Variants of a minibinder against a Bacteroidota NADPH-dependent oxidoreductase

Target sequence: MRKMKITVLSGSARKGNNTLRVAKAIKKIYLETTIIDYQEYDIPSFSDQYIVLGQETSFQKELIEAVDSSDLLIVLTPEYNWFPSAEVINTIHQLAGNTYKHIFDNKVVATVGVSTGRGGRMPAVQLGYVFNKIFNVFDLNSITSPRTFEAQEVTKCIDSEGNLLDNEKFNDGFKAFIDYSLKVAKRWHATS

Starting binder, 64 residues: QDIVEQVMKLARELNEAGVLTPEISEEYKYIMYLSRKNDPESMKEARRLLKKAKKQAAAALAAA

Modelled complex:
Amino acid sequence: MRKMKITVLSGSARKGNNTLRVAKAIKKIYLETTIIDYQEYDIPSFSDQYIVLGQETSFQKELIEAVDSSDLLIVLTPEYNWFPSAEVINTIHQLAGNTYKHIFDNKVVATVGVSTGRGGRMPAVQLGYVFNKIFNVFDLNSITSPRTFEAQEVTKCIDSEGNLLDNEKFNDGFKAFIDYSLKVAKRWHATS
Amino acid sequence: QDIVEQVMKLARELNEAGVLTPEISEEYKYIMYLSRKNDPESMKEARRLLKKAKKQAAAALAAA
């Protein structure tokens, strides 16, 4: 079994955001991880059009290449009013068209909601719903992992460098989420 | 080298030179589509078409 490549979308554009803590923690646990840091977000509004081949922004190019090359895509979003960040949704809308829909093919997607409180479930579930629609509409050989993760009270659990703090329950659950997501990805790609 | 990455690079070069036509764009999209069908024959064809695309792009850029 070849080693799975993970791409993590750190789906907050806010400087100093807590979503990046989670992305860094994943990379410390699984070194074969590429982080797409949405602090670099510079994507035009979706209302203009889908991405035009040859006219991608620098961020769009990095995002597309990282998603395409991954076996497991882990999408992190803060919870804004029970929903994912606007930046994550905008990127998905722009990529889910005829030019780039293929980067979501032969993929396993796992989702994480990030909260300083006890939220996170709603946006994680909603992202899974969005990806299920994309996989269905374009008849893609892809699946969402049934296990989401809610990174709750995140500033008490992970520091700004991505180091896990001394919360055994959080740490065990976080590692179990990563292991489960890799197991689903390994099994999904074993039939290829 | 990743096929999608290479196609995106060619498309950007042709677009910046003003020679990325709709016909070329559709050919490049087809290469990317084939590269993700996850079967050996599609991948072989994608690589073949990419090699041709690189030659045609070099010629188009030289003529521009």

The site on the oxidoreductase combined a helix bearing Lys61, Ile64, Glu65 and Asp68, a loop from Leu53 to Thr57, and the stretch from Asn98 to Lys107. The binder met it with its first two helices. All structures and binding effects described here were computed, not measured. Each variant was made from and compared with the current lead, initially the starting design.

1. M32H/R36Y was strongly disfavored by the calculation. On the binder's second helix, Met32 had rested against target Tyr100 and His102, while Arg36 formed a salt bridge with target Asp68 and hydrogen bonds to Asp105 and Asn106. The variant had no reliable placement on the target. Losing the charge pair was a plausible cause, though either edit could have contributed.

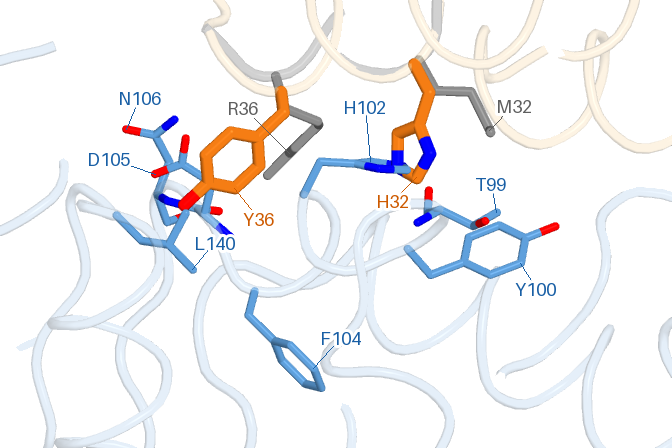
R36Y and M32H overlaid on the earlier pose near target Tyr100, His102 and Asp105, with old side chains gray, new ones orange and target residues blue. Here and below, any dashes link polar atoms that lie close in one sampled model; the text follows the consensus of the predictions, so the two can differ.

2. M8Q/R36L sharply reduced predicted binding, leaving the pose uncertain. Met8, on the binder's first helix, had nestled among target Glu56, Lys61, Ile64 and Tyr100. Glutamine probably suited that packing poorly, and leucine at 36 could not supply arginine's polar side-chain contacts.

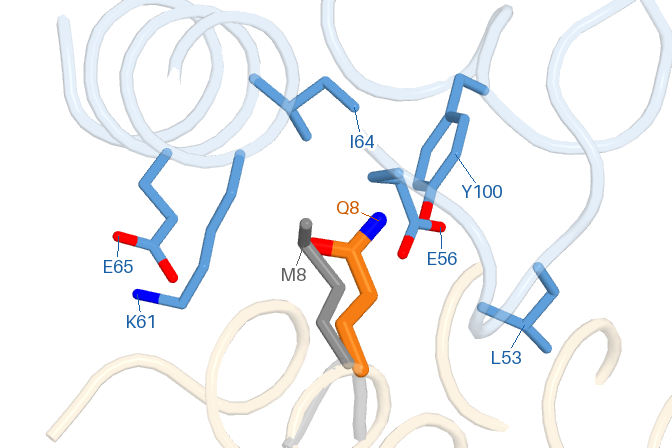
M8Q overlaid on the earlier pose near target Lys61, Ile64 and Tyr100.

3. L20I/M32V was disfavored. The binder's loop residue Leu20 had only grazed target Leu53. Valine is shorter than methionine and less suited to a helix, so it may have weakened packing at 32, but no dependable pose emerged to confirm this.

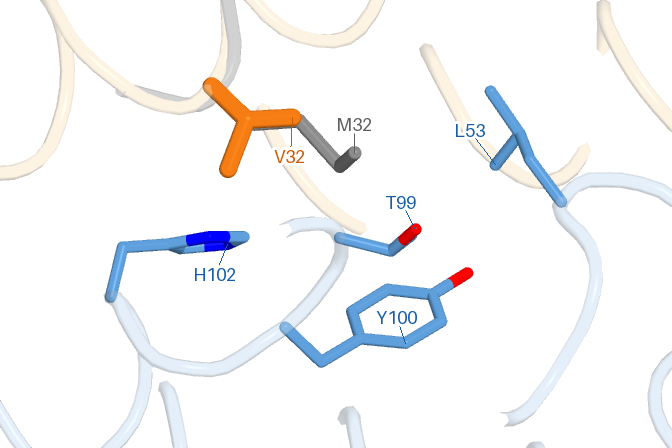
M32V on the earlier pose beside target Tyr100 and His102.

4. With M8L/N38G, predicted binding fell steeply. The edits put a branched side chain in binder Met8's niche and removed the Asn38 side chain from a loop that had hydrogen-bonded to target Asn106 and Ser192. The pose was unresolved, and the two effects could not be separated.

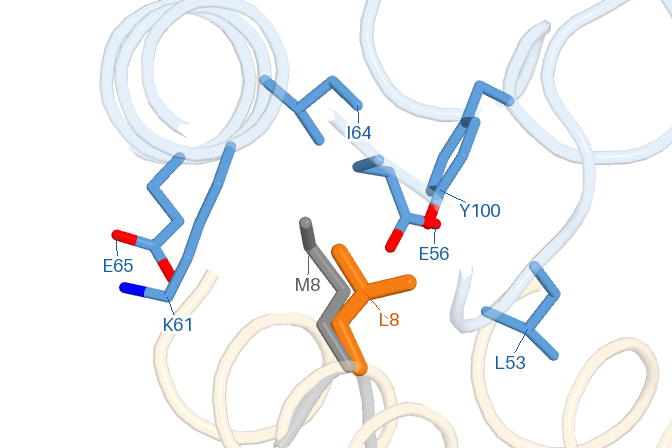
M8L on the earlier pose among target Glu56, Lys61, Ile64 and Tyr100.

5. V4Y alone was strongly disfavored. Binder Val4, early in the first helix, had lain against target Asp68. The variant could not be placed reliably, suggesting too little room there for an aromatic ring.

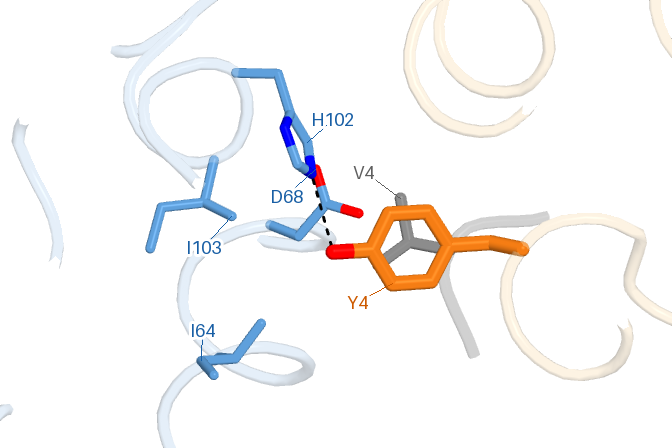
V4Y with target Ile64, Asp68, His102 and Ile103.

6. M8Y/N38L greatly reduced predicted binding and left no convincing pose. Tyrosine may have crowded the space by target Ile64 and Tyr100, while leucine lacked the hydrogen-bonding amide of binder Asn38.

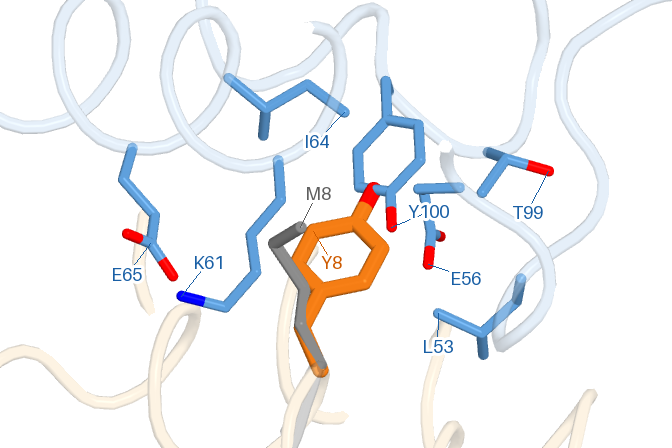
M8Y superimposed on the earlier pose near target Ile64 and Tyr100.

7. The calculation strongly disfavored M32Q/R36H. Glutamine brought polarity to a position beside target Tyr100, and histidine, short and mostly neutral, was unlikely to preserve the salt bridge to target Asp68. The new contacts could not be established.

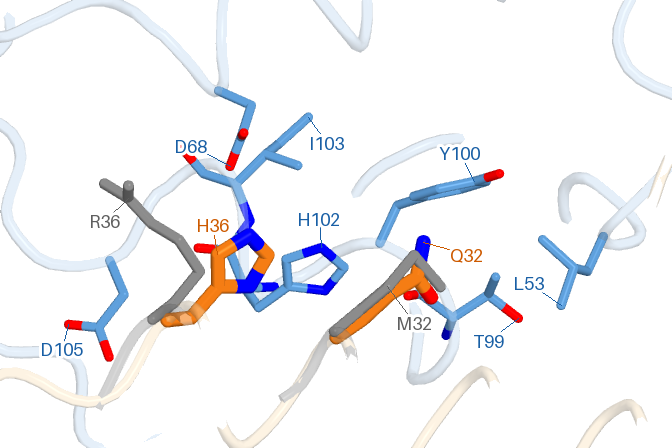
R36H and M32Q on the earlier pose with target Asp68, Tyr100 and His102.

8. S25W/R36K cut predicted binding sharply, with no settled pose. Lysine kept the charge at binder position 36 but lacked arginine's reach and hydrogen-bonding geometry. Alternatively, tryptophan may have been too bulky where second-helix Ser25 had brushed target Leu53.

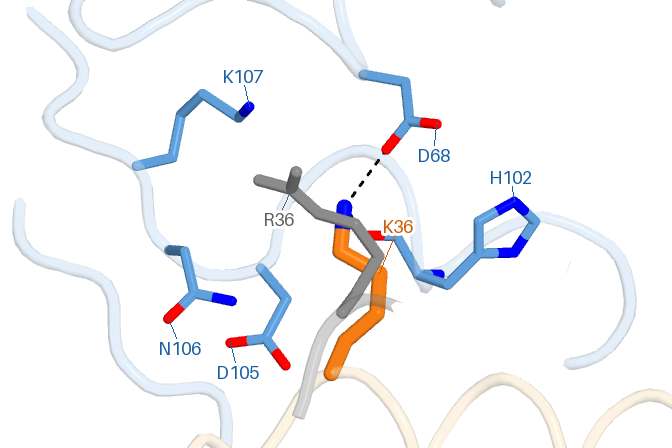
R36K with target Asp68, His102, Asp105 and Asn106.

9. L20I/Y28I was heavily disfavored, and its placement was unclear. Binder Leu20 and second-helix Tyr28 had each made only marginal contact with target Leu53, so the contacts did not explain so large a loss.

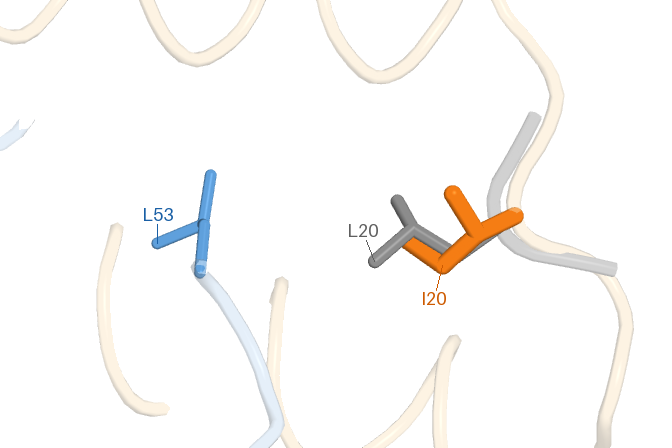
L20I overlaid on the earlier pose beside target Leu53.

10. K29I/N38G improved predicted binding and became the current lead. On the binder's second helix, Ile29 packed against target Thr99 as lysine had, perhaps offering a better nonpolar partner for its methyl group. Gly38 gave up the asparagine's hydrogen bonds and only skimmed target Asn106, while binder Tyr33 replaced Met32 against target His102. Neither edit was isolated, but glycine's acceptability here pointed toward M8L as a liability in variant 4.

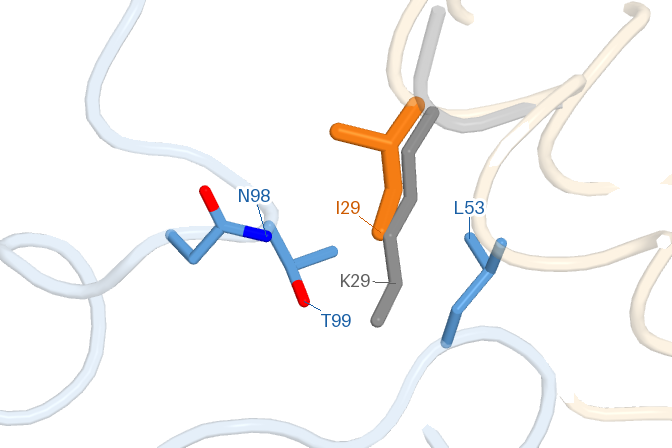
K29I with target Leu53, Asn98 and Thr99.

11. D2S/K9D was strongly favored by the calculation, and both edits were carried forward. Neither original residue had held a steady target contact in the current lead. Asp9, on the binder's first helix, now formed a salt bridge with target Lys61, despite lying near Glu65. Ser2, in the binder's opening loop, lightly touched target Asp68. The new charge pair and the removal of an acid near Asp68 may both have helped.

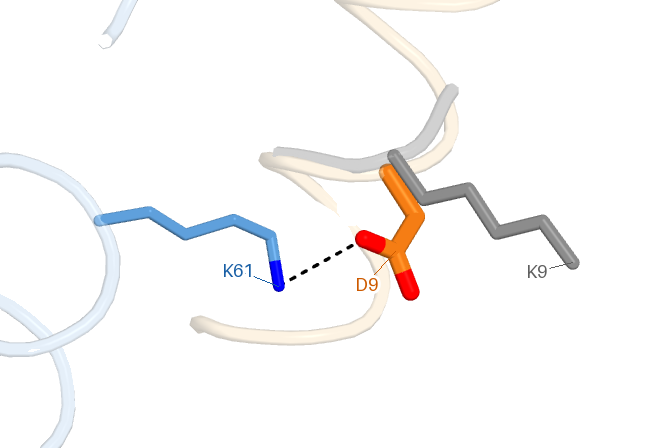
K9D beside target Lys61.

12. E5K improved predicted binding and joined the current lead. On the binder's first helix, Glu5 had pressed against the like-charged target Glu65. Lysine kept that contact with the opposite charge, which apparently outweighed its closeness to target Lys61. Binder Ser2 also gained a hydrogen bond to target Asp68, and binder Tyr28 settled against target Leu53, although binder Asn15 lost contact with target Gln55.

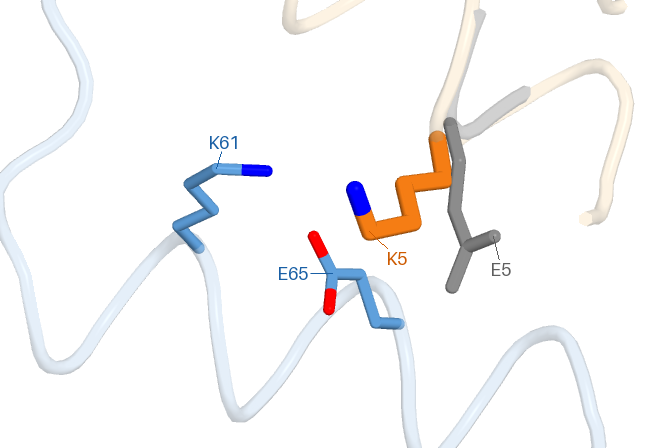
E5K with target Lys61 and Glu65.

13. Under D9G/S25F, predicted binding dropped greatly and the pose became uncertain. Glycine removed the salt bridge to target Lys61 and may have loosened the binder's first helix. Phenylalanine at 25, like tryptophan earlier, may have crowded target Leu53.

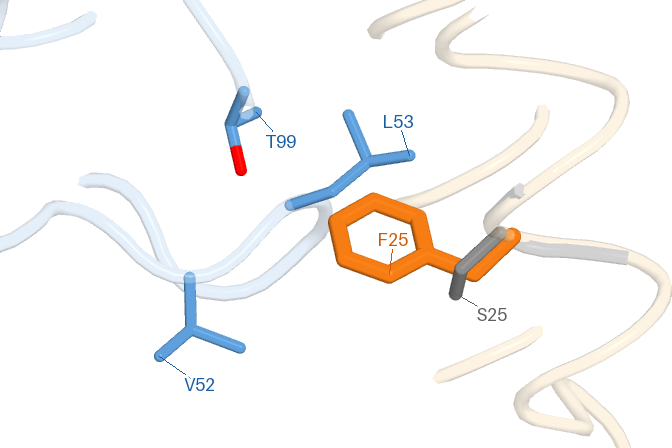
S25F on the earlier pose near target Val52, Leu53 and Thr99.

14. M8L, this time alone, was disfavored. Binder Leu8 still met target Lys61, Ile64 and Tyr100, but exchanged contact with Glu56 for Glu65. Hydrophobicity alone seemed insufficient, and methionine's longer, flexible chain probably fitted the niche better.

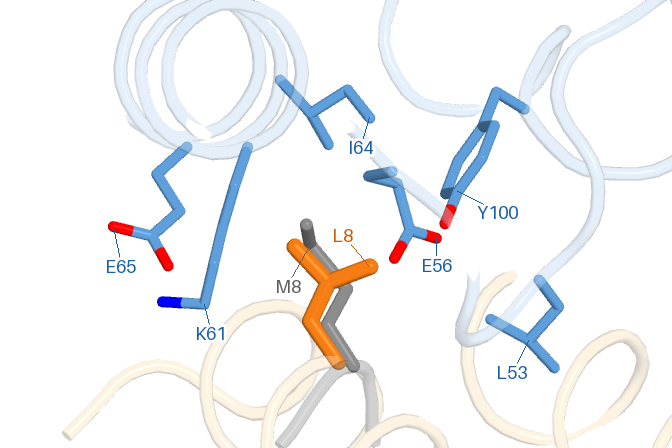
M8L among target Glu56, Lys61, Ile64, Glu65 and Tyr100.

15. I29L/R36Y was strongly disfavored and gave no trustworthy pose. Leucine was a conservative change opposite target Thr99, so the likelier cause was the loss of binder Arg36's network with target Asp68, His102 and Asp105.

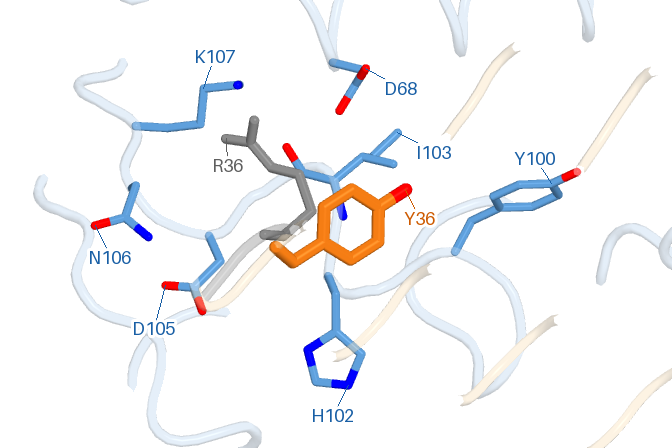
R36Y superimposed on the earlier pose near target Asp68, His102 and Asp105.

16. R12H/I29N reduced predicted binding. Arg12, on the binder's first helix, had hydrogen-bonded to the backbone of target Glu56. Histidine bonded to target Glu56 and the Gly54 backbone and packed along that loop, so lost contacts did not explain the result. Binder Asn29 still touched target Thr99, but may have been a poorer packing partner and helix former than isoleucine.

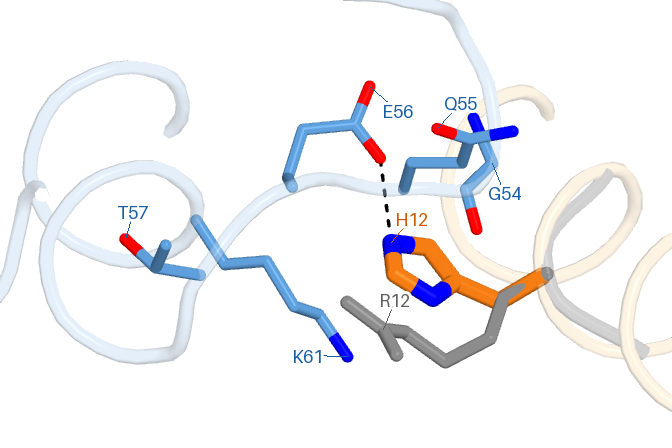
R12H with target Gly54, Gln55, Glu56 and Lys61.

The best design was variant 12, carrying D2S/E5K/K9D/K29I/N38G. Its predicted binding was greatly improved over the start, and its interface was modelled with confidence.

Final sequence: QSIVKQVMDLARELNEAGVLTPEISEEYIYIMYLSRKGDPESMKEARRLLKKAKKQAAAALAAA

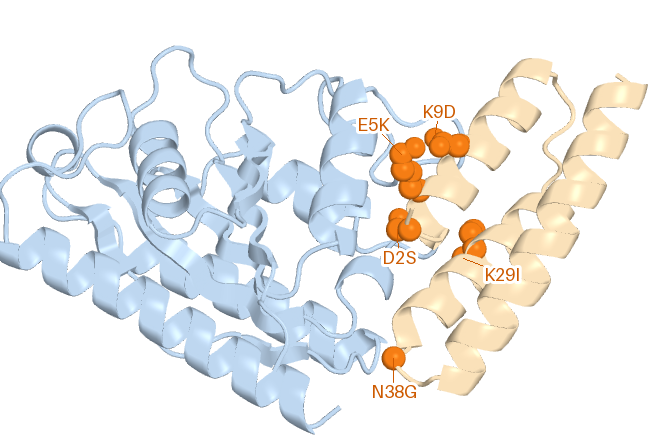
The final complex, with the target pale blue, the binder pale orange and side chains that differ from the start as orange spheres.

On the binder's first helix, the predictions favored methionine over leucine at 8, against target Ile64 and Tyr100, and compact valine over tyrosine at 4. They also favored charges matched to the target helix: lysine at 5 beside Glu65 and aspartate at 9 beside Lys61, the latter introduced together with a neutral serine at 2 near Asp68. Binder Arg12 and Asn15 supplied hydrogen bonds to the target loop's backbone.

On the second helix, the favored design had arginine at 36 for target Asp68 and Asp105, methionine at 32 for Tyr100, and isoleucine at 29 for Thr99, with binder Tyr28 and Tyr33 against target Leu53 and His102, respectively. Glycine was tolerated in the loop at 38. Every variant that replaced binder Arg36, Met32 or Leu20, or put a large aromatic at 25, was disfavored. The predictions thus argued against those edits, though each was tested only alongside another.